# Binder swaps against a Paenibacillus nucleotidyltransferase domain-containing protein

The target is the nucleotidyltransferase domain-containing protein from Paenibacillus. The structures and binding effects described here are all computed, and none has been measured in an experiment.

Target sequence: MSIEESIIRQLSSHTYFNCEKLFIRGSYAFNLQNQYSDFDILVVSDDFIDLDIVTRKRILLKSLGENVEIKVDAICLSQKEYSYIFKISTDDSLNELKEVSL

Starting antibody Fv, with each chain numbered sequentially from its first residue: VH: QVQLVQSGAEVKKPGSSVKVSCKASGGTSEDLVISWVRQAPGQGLEWMGWILIYYGFPNYAQKFQGRVIITADESSNTAYMELNSLKSEDTAVYYCAKVEYEVEDDPDGPVTSYLDIWGQGTMVTVSS VL: DIVLTQTPLSLPVSLGDQASISCRSSQSLLDSDGNNLLHWYLQKPGQSPKLLIYKASNRASGVPDRFSGSGSGTDFTLKISRVEAEDLGVYFCSQSLQALVFTFGAGTKLELK

## Light-chain L100N

One would expect the light-chain L100N variant to bind the target more weakly than the baseline, which here is the starting design. L100 sits in CDR-L3, where its greasy side chain rests against the target's I88. N100 still touches I88, but the modelled pose shifts. Heavy-chain S29 gains a hydrogen bond to the backbone of the target's D52, and heavy-chain V33 meets Y84. In exchange, heavy-chain W50 loses S89, and heavy-chain Y55 loses both I53 and its hydrogen bond to E81. A polar amide is probably a poorer partner for isoleucine than leucine is. The baseline keeps L100.

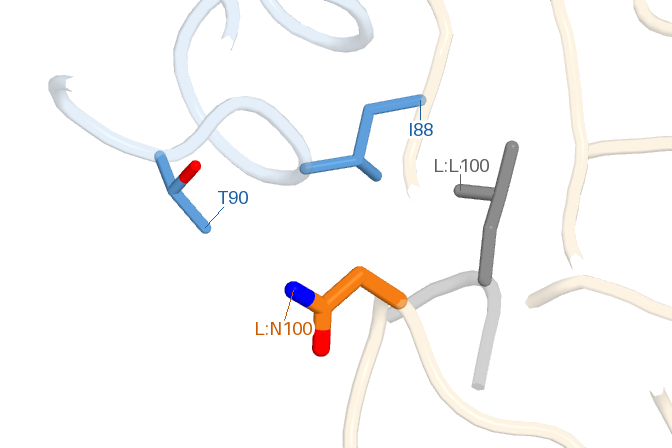
Light-chain L100N beside the target's I88 and T90, with the old binder laid onto the new pose; the old side chain is gray, the new one orange and the target's residues blue. Here and below, any dashes link polar atoms that lie close in one sampled model; some don't hold up in repeat predictions, and the text doesn't count them.

## Light-chain V101T

What happens to predicted binding with light-chain V101T is that it stays about where it was. V101, also in CDR-L3, lies against the target's T90, and T101 keeps that contact. Valine and threonine are close in size, which may be why the model sees little difference. The swap is not carried forward, so V101 remains in the baseline.

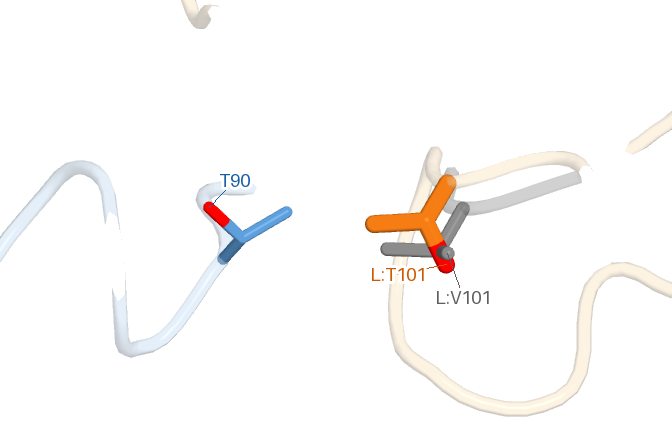
Light-chain V101T beside the target's T90.

## Heavy-chain Y101F

Bottom line on heavy-chain Y101F: much poorer predicted binding. Y101 belongs to CDR-H3, where it both contacts the target's Y84 and hydrogen-bonds to it. Phenylalanine keeps the aromatic ring but lacks the hydroxyl, so its side chain cannot make that bond. With F101 the model no longer settles on a trustworthy placement of the complex. Losing the hydroxyl is the likeliest reason, since it is all the swap removes. The baseline retains Y101.

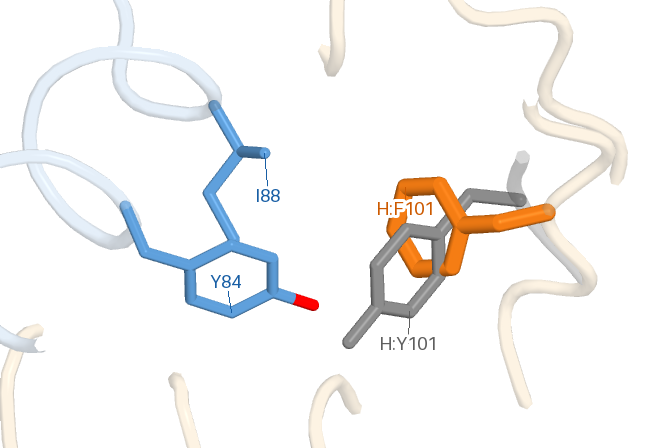
Heavy-chain Y101F beside the target's Y84 and I88, with the variant laid onto the earlier design's pose.

## Light-chain A99P

Relative to the baseline, light-chain A99P is likely to be strongly detrimental to binding the target, according to the model. A99 is a small CDR-L3 residue that only grazes the target's I88. With P99, the complex has no reliable predicted pose, so there are no new contacts to compare. Such a light contact does not explain so large a drop, though proline's greater bulk may fit poorly here. A99 stays.

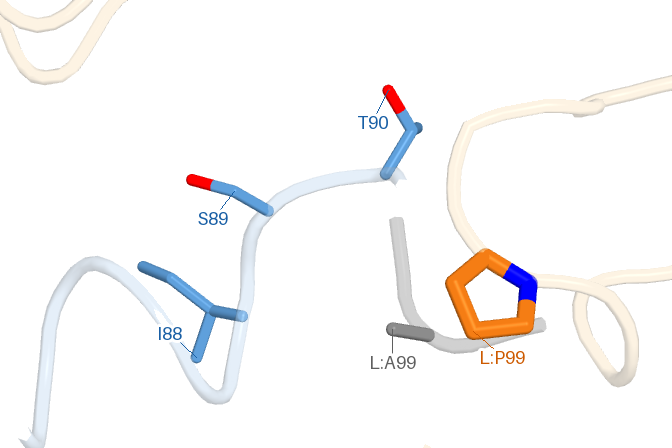
Light-chain A99P beside the target's I88, S89 and T90, with the variant laid onto the earlier design's pose.

## Heavy-chain D108W

Within the binder, the heavy-chain D108W change sharply decreases the predicted affinity for the target. D108 lies in CDR-H3 and makes no steady contact with the target in the baseline. W108 replaces a small acidic side chain with a large aromatic one, and the modelled complex loses its dependable pose. The contacts do not account for this, although the added bulk may be hard to accommodate. The baseline goes on with D108.

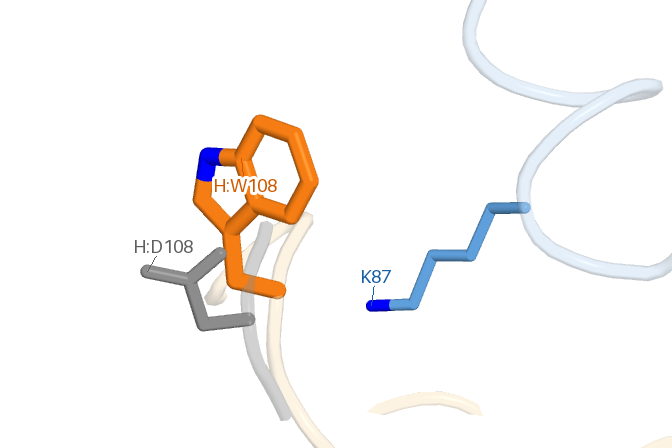
Heavy-chain D108W beside the target's K87, with the variant laid onto the earlier design's pose.

## Light-chain A99L

The predicted binding call for light-chain A99L against the target is a large loss. This step returns to the CDR-L3 alanine that skims I88. Leucine might seem a natural match for isoleucine, yet the model finds no convincing pose with L99. Like proline, leucine is larger than alanine, so limited room at this position is a plausible reading of both results. A99 is kept again.

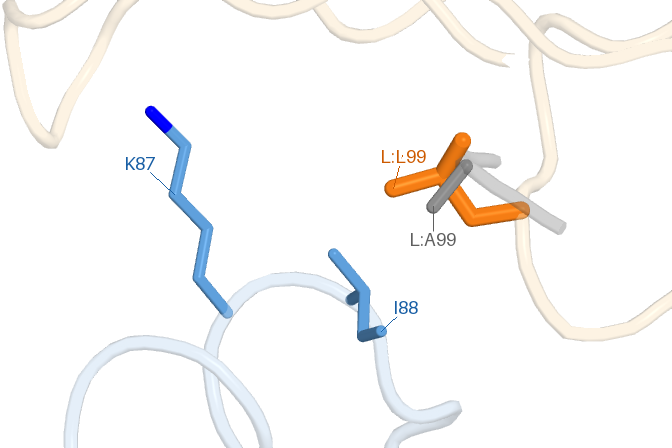
Light-chain A99L beside the target's K87 and I88, with the variant laid onto the earlier design's pose.

## Heavy-chain V111R

One would expect the heavy-chain V111R variant to bind the target far more weakly than the baseline. V111, in CDR-H3, lies against the target's K87 and I88. R111 brings a long, charged side chain to that spot, and the prediction no longer yields a pose worth trusting. A likely reason is that a strongly polar group suits I88 less well than valine does. The baseline still carries V111.

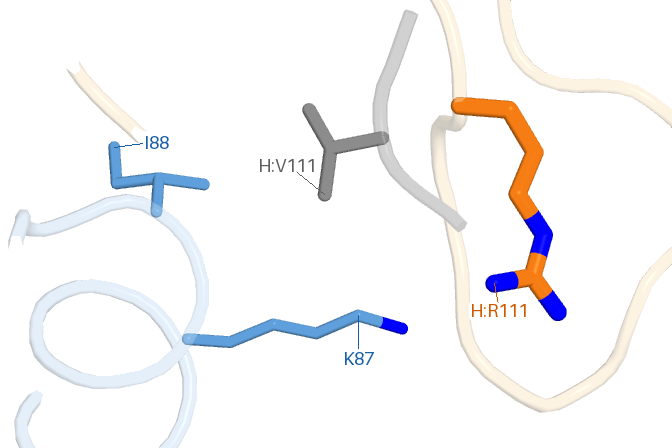
Heavy-chain V111R beside the target's K87 and I88, with the variant laid onto the earlier design's pose.

## Heavy-chain E104Q

What happens to predicted binding with heavy-chain E104Q is that it goes down steeply. E104 is a CDR-H3 residue that comes only lightly into contact with the target's K87. Glutamine is nearly the same size but carries no charge, and with Q104 the model cannot place the complex with confidence. Losing a negative charge near a lysine may contribute, though so slight a contact leaves much unexplained. E104 remains.

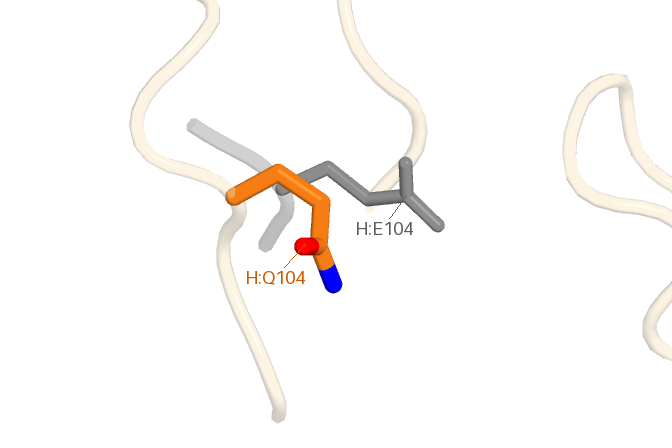
Heavy-chain E104Q, with no target residue close enough to be drawn.

## Heavy-chain G56S

Bottom line on heavy-chain G56S: improved predicted binding. G56 sits in CDR-H2 and just brushes the target's I75, and S56 does no more than that. Elsewhere, heavy-chain Y101 gains contact with I88, while heavy-chain F57 gives up L97. These small exchanges do not clearly explain the gain. The swap is carried forward, and the baseline now has S56.

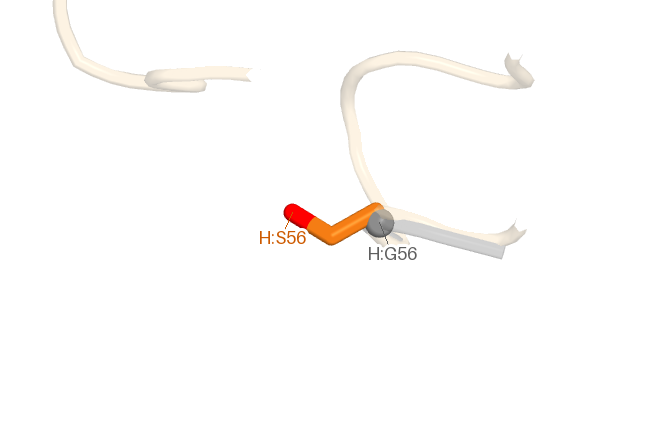
Heavy-chain G56S, with no target residue close enough to be drawn.

## Heavy-chain D108R

Relative to the new baseline, heavy-chain D108R is likely to be severely detrimental to binding the target, by the model's estimate. D108 now lightly touches the target's K87. R108 puts a positive charge where a negative one was, and no confident placement of the complex survives. Repulsion from K87 could add to the harm, but uncharged tryptophan fails here too. What the two share is greater bulk and the loss of the acid. D108 is retained.

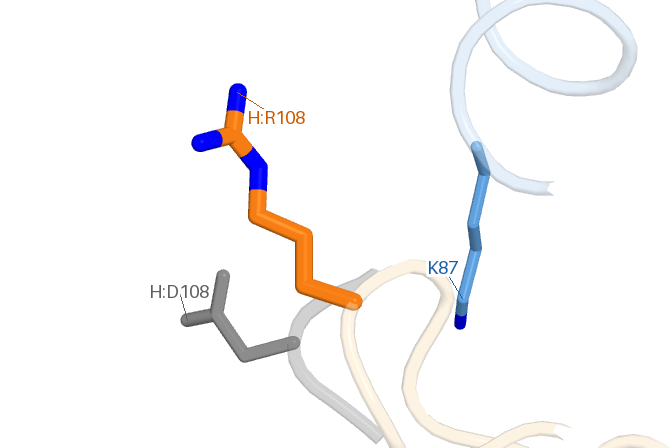
Heavy-chain D108R beside the target's K87, with the variant laid onto the earlier design's pose.

## Heavy-chain V111Q

Within the binder, the heavy-chain V111Q change greatly decreases the predicted affinity for the target. This time the model does return a pose. V111's firm contact with the target's K87 and I88 fades to a light touch from Q111. Heavy-chain L52 picks up I88, but heavy-chain Y101 loses it. Glutamine is uncharged, so charge alone cannot explain the failures at this position; a polar side chain in place of a greasy one fits both. V111 stays in the baseline.

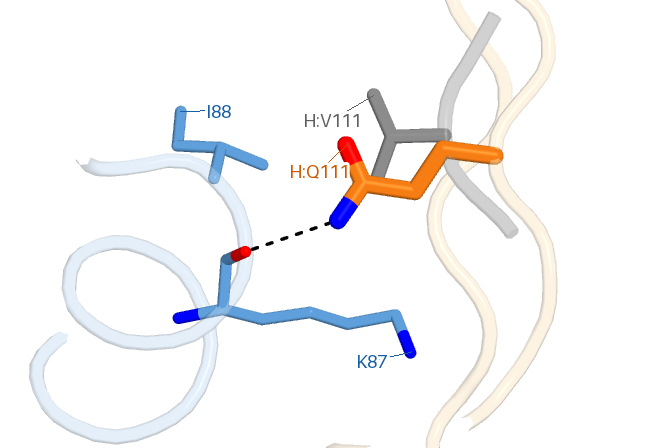
Heavy-chain V111Q beside the target's K87 and I88.

## Heavy-chain D31R

The predicted binding call for heavy-chain D31R against the target is a gain. D31, in CDR-H1, barely reaches the target's Y84, whereas R31 lies firmly against it. Arginine's longer side chain probably makes this broader contact with the tyrosine possible. The swap is carried forward, and R31 joins S56 in the baseline.

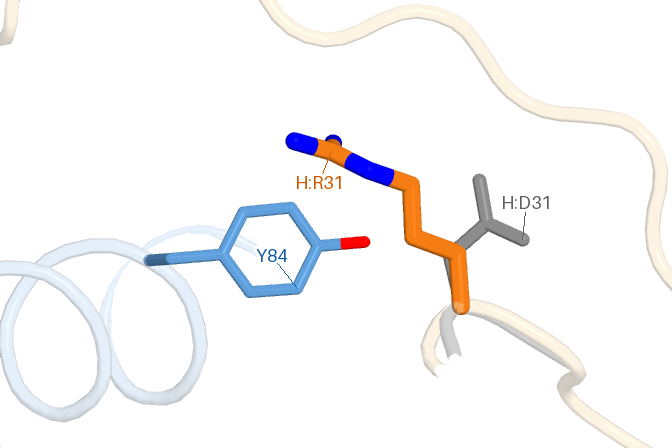
Heavy-chain D31R beside the target's Y84.

## Heavy-chain Y55E

One would expect the heavy-chain Y55E variant to bind the target far more weakly than the baseline. Y55 is a CDR-H2 residue that touches the target's I53, L77, E81 and I85 and hydrogen-bonds to E81. E55 keeps only L77 and I85. A glutamate would be expected to repel the target's own E81, and it offers no aromatic ring to the greasy residues around it. The baseline keeps Y55.

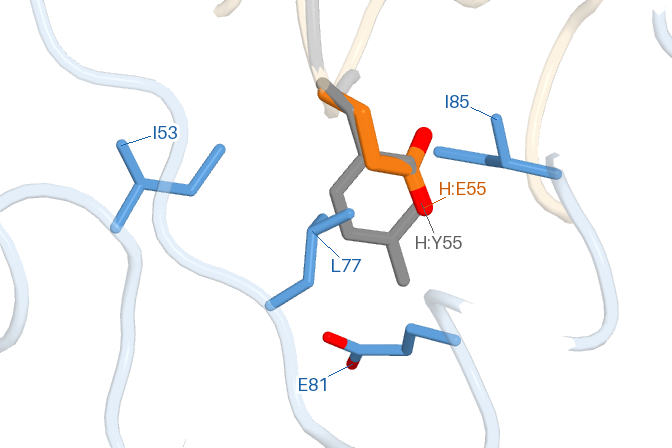
Heavy-chain Y55E beside the target's I53, L77, E81 and I85.

## Heavy-chain P107L

What happens to predicted binding with heavy-chain P107L is that it goes up. P107 sits in CDR-H3 and barely meets the target's K87. L107 lies against S83, Y84 and K87, and its backbone hydrogen-bonds to K87. Nearby, heavy-chain V103 loses its contact with K87, and the backbones of heavy-chain E104 and D106 lose their hydrogen bonds to it. The broader contact made by leucine plausibly outweighs those losses. The swap is carried forward.

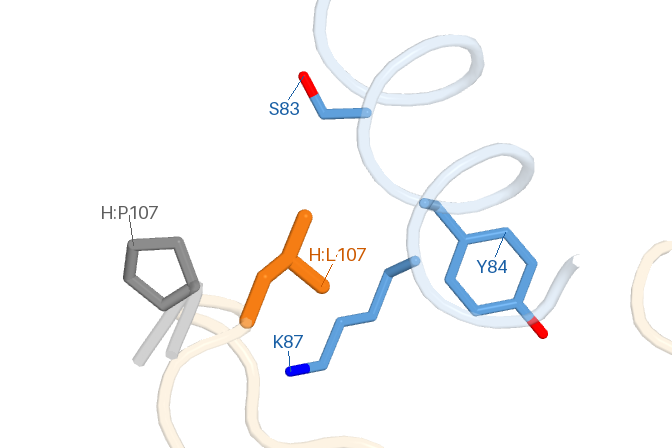
Heavy-chain P107L beside the target's S83, Y84 and K87.

## The final design

The best design is the last baseline, which carries heavy-chain G56S, D31R and P107L. It is predicted to bind far better than the starting antibody, and its modelled interface is moderately confident.

Final antibody Fv, heavy and light chains: VH: QVQLVQSGAEVKKPGSSVKVSCKASGGTSERLVISWVRQAPGQGLEWMGWILIYYSFPNYAQKFQGRVIITADESSNTAYMELNSLKSEDTAVYYCAKVEYEVEDDLDGPVTSYLDIWGQGTMVTVSS VL: DIVLTQTPLSLPVSLGDQASISCRSSQSLLDSDGNNLLHWYLQKPGQSPKLLIYKASNRASGVPDRFSGSGSGTDFTLKISRVEAEDLGVYFCSQSLQALVFTFGAGTKLELK

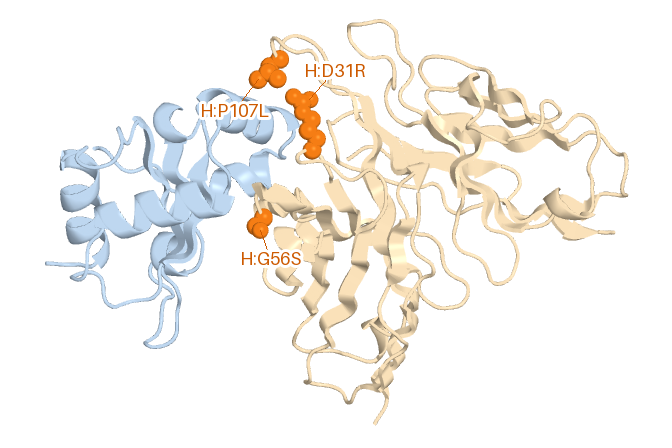
The whole final complex, with the target pale blue, the binder pale orange and the side chains that differ from the start shown as orange spheres.

## What this target wants from a binder

The predictions favor a binder that covers the target's greasy patch while respecting the polar and charged residues around it. Heavy-chain Y55 is central: its ring meets I53, L77 and I85, and it hydrogen-bonds to E81. An acid there is predicted to be very costly. Heavy-chain E30 also sits near E81 with the same charge, a possible weakness that no step tests.

Around Y84, the predictions favor a tyrosine at heavy-chain 101, hydroxyl included, and a long arginine at 31. Leucine at 107 adds contact with Y84 and K87. Heavy-chain 111 appears to need a greasy side chain against I88, since both polar replacements fail. Light-chain 100 shows a milder preference of the same kind, while light-chain 101 accepts valine or threonine equally well.

Some positions call for caution even though their contacts are faint. Light-chain 99 is best left as alanine, as both larger residues fail. Heavy-chain 108 favors its aspartate, and 104 its glutamate, though the contacts only partly explain why. Serine at heavy-chain 56 is favored without a clear reason.

Other contacts are modelled but never varied. Heavy-chain F57 covers L42, I75, I85 and L97, N59 hydrogen-bonds to S89, T90 and S93, and Q65 hydrogen-bonds to E96. Keeping them is a sensible default, not a tested lesson.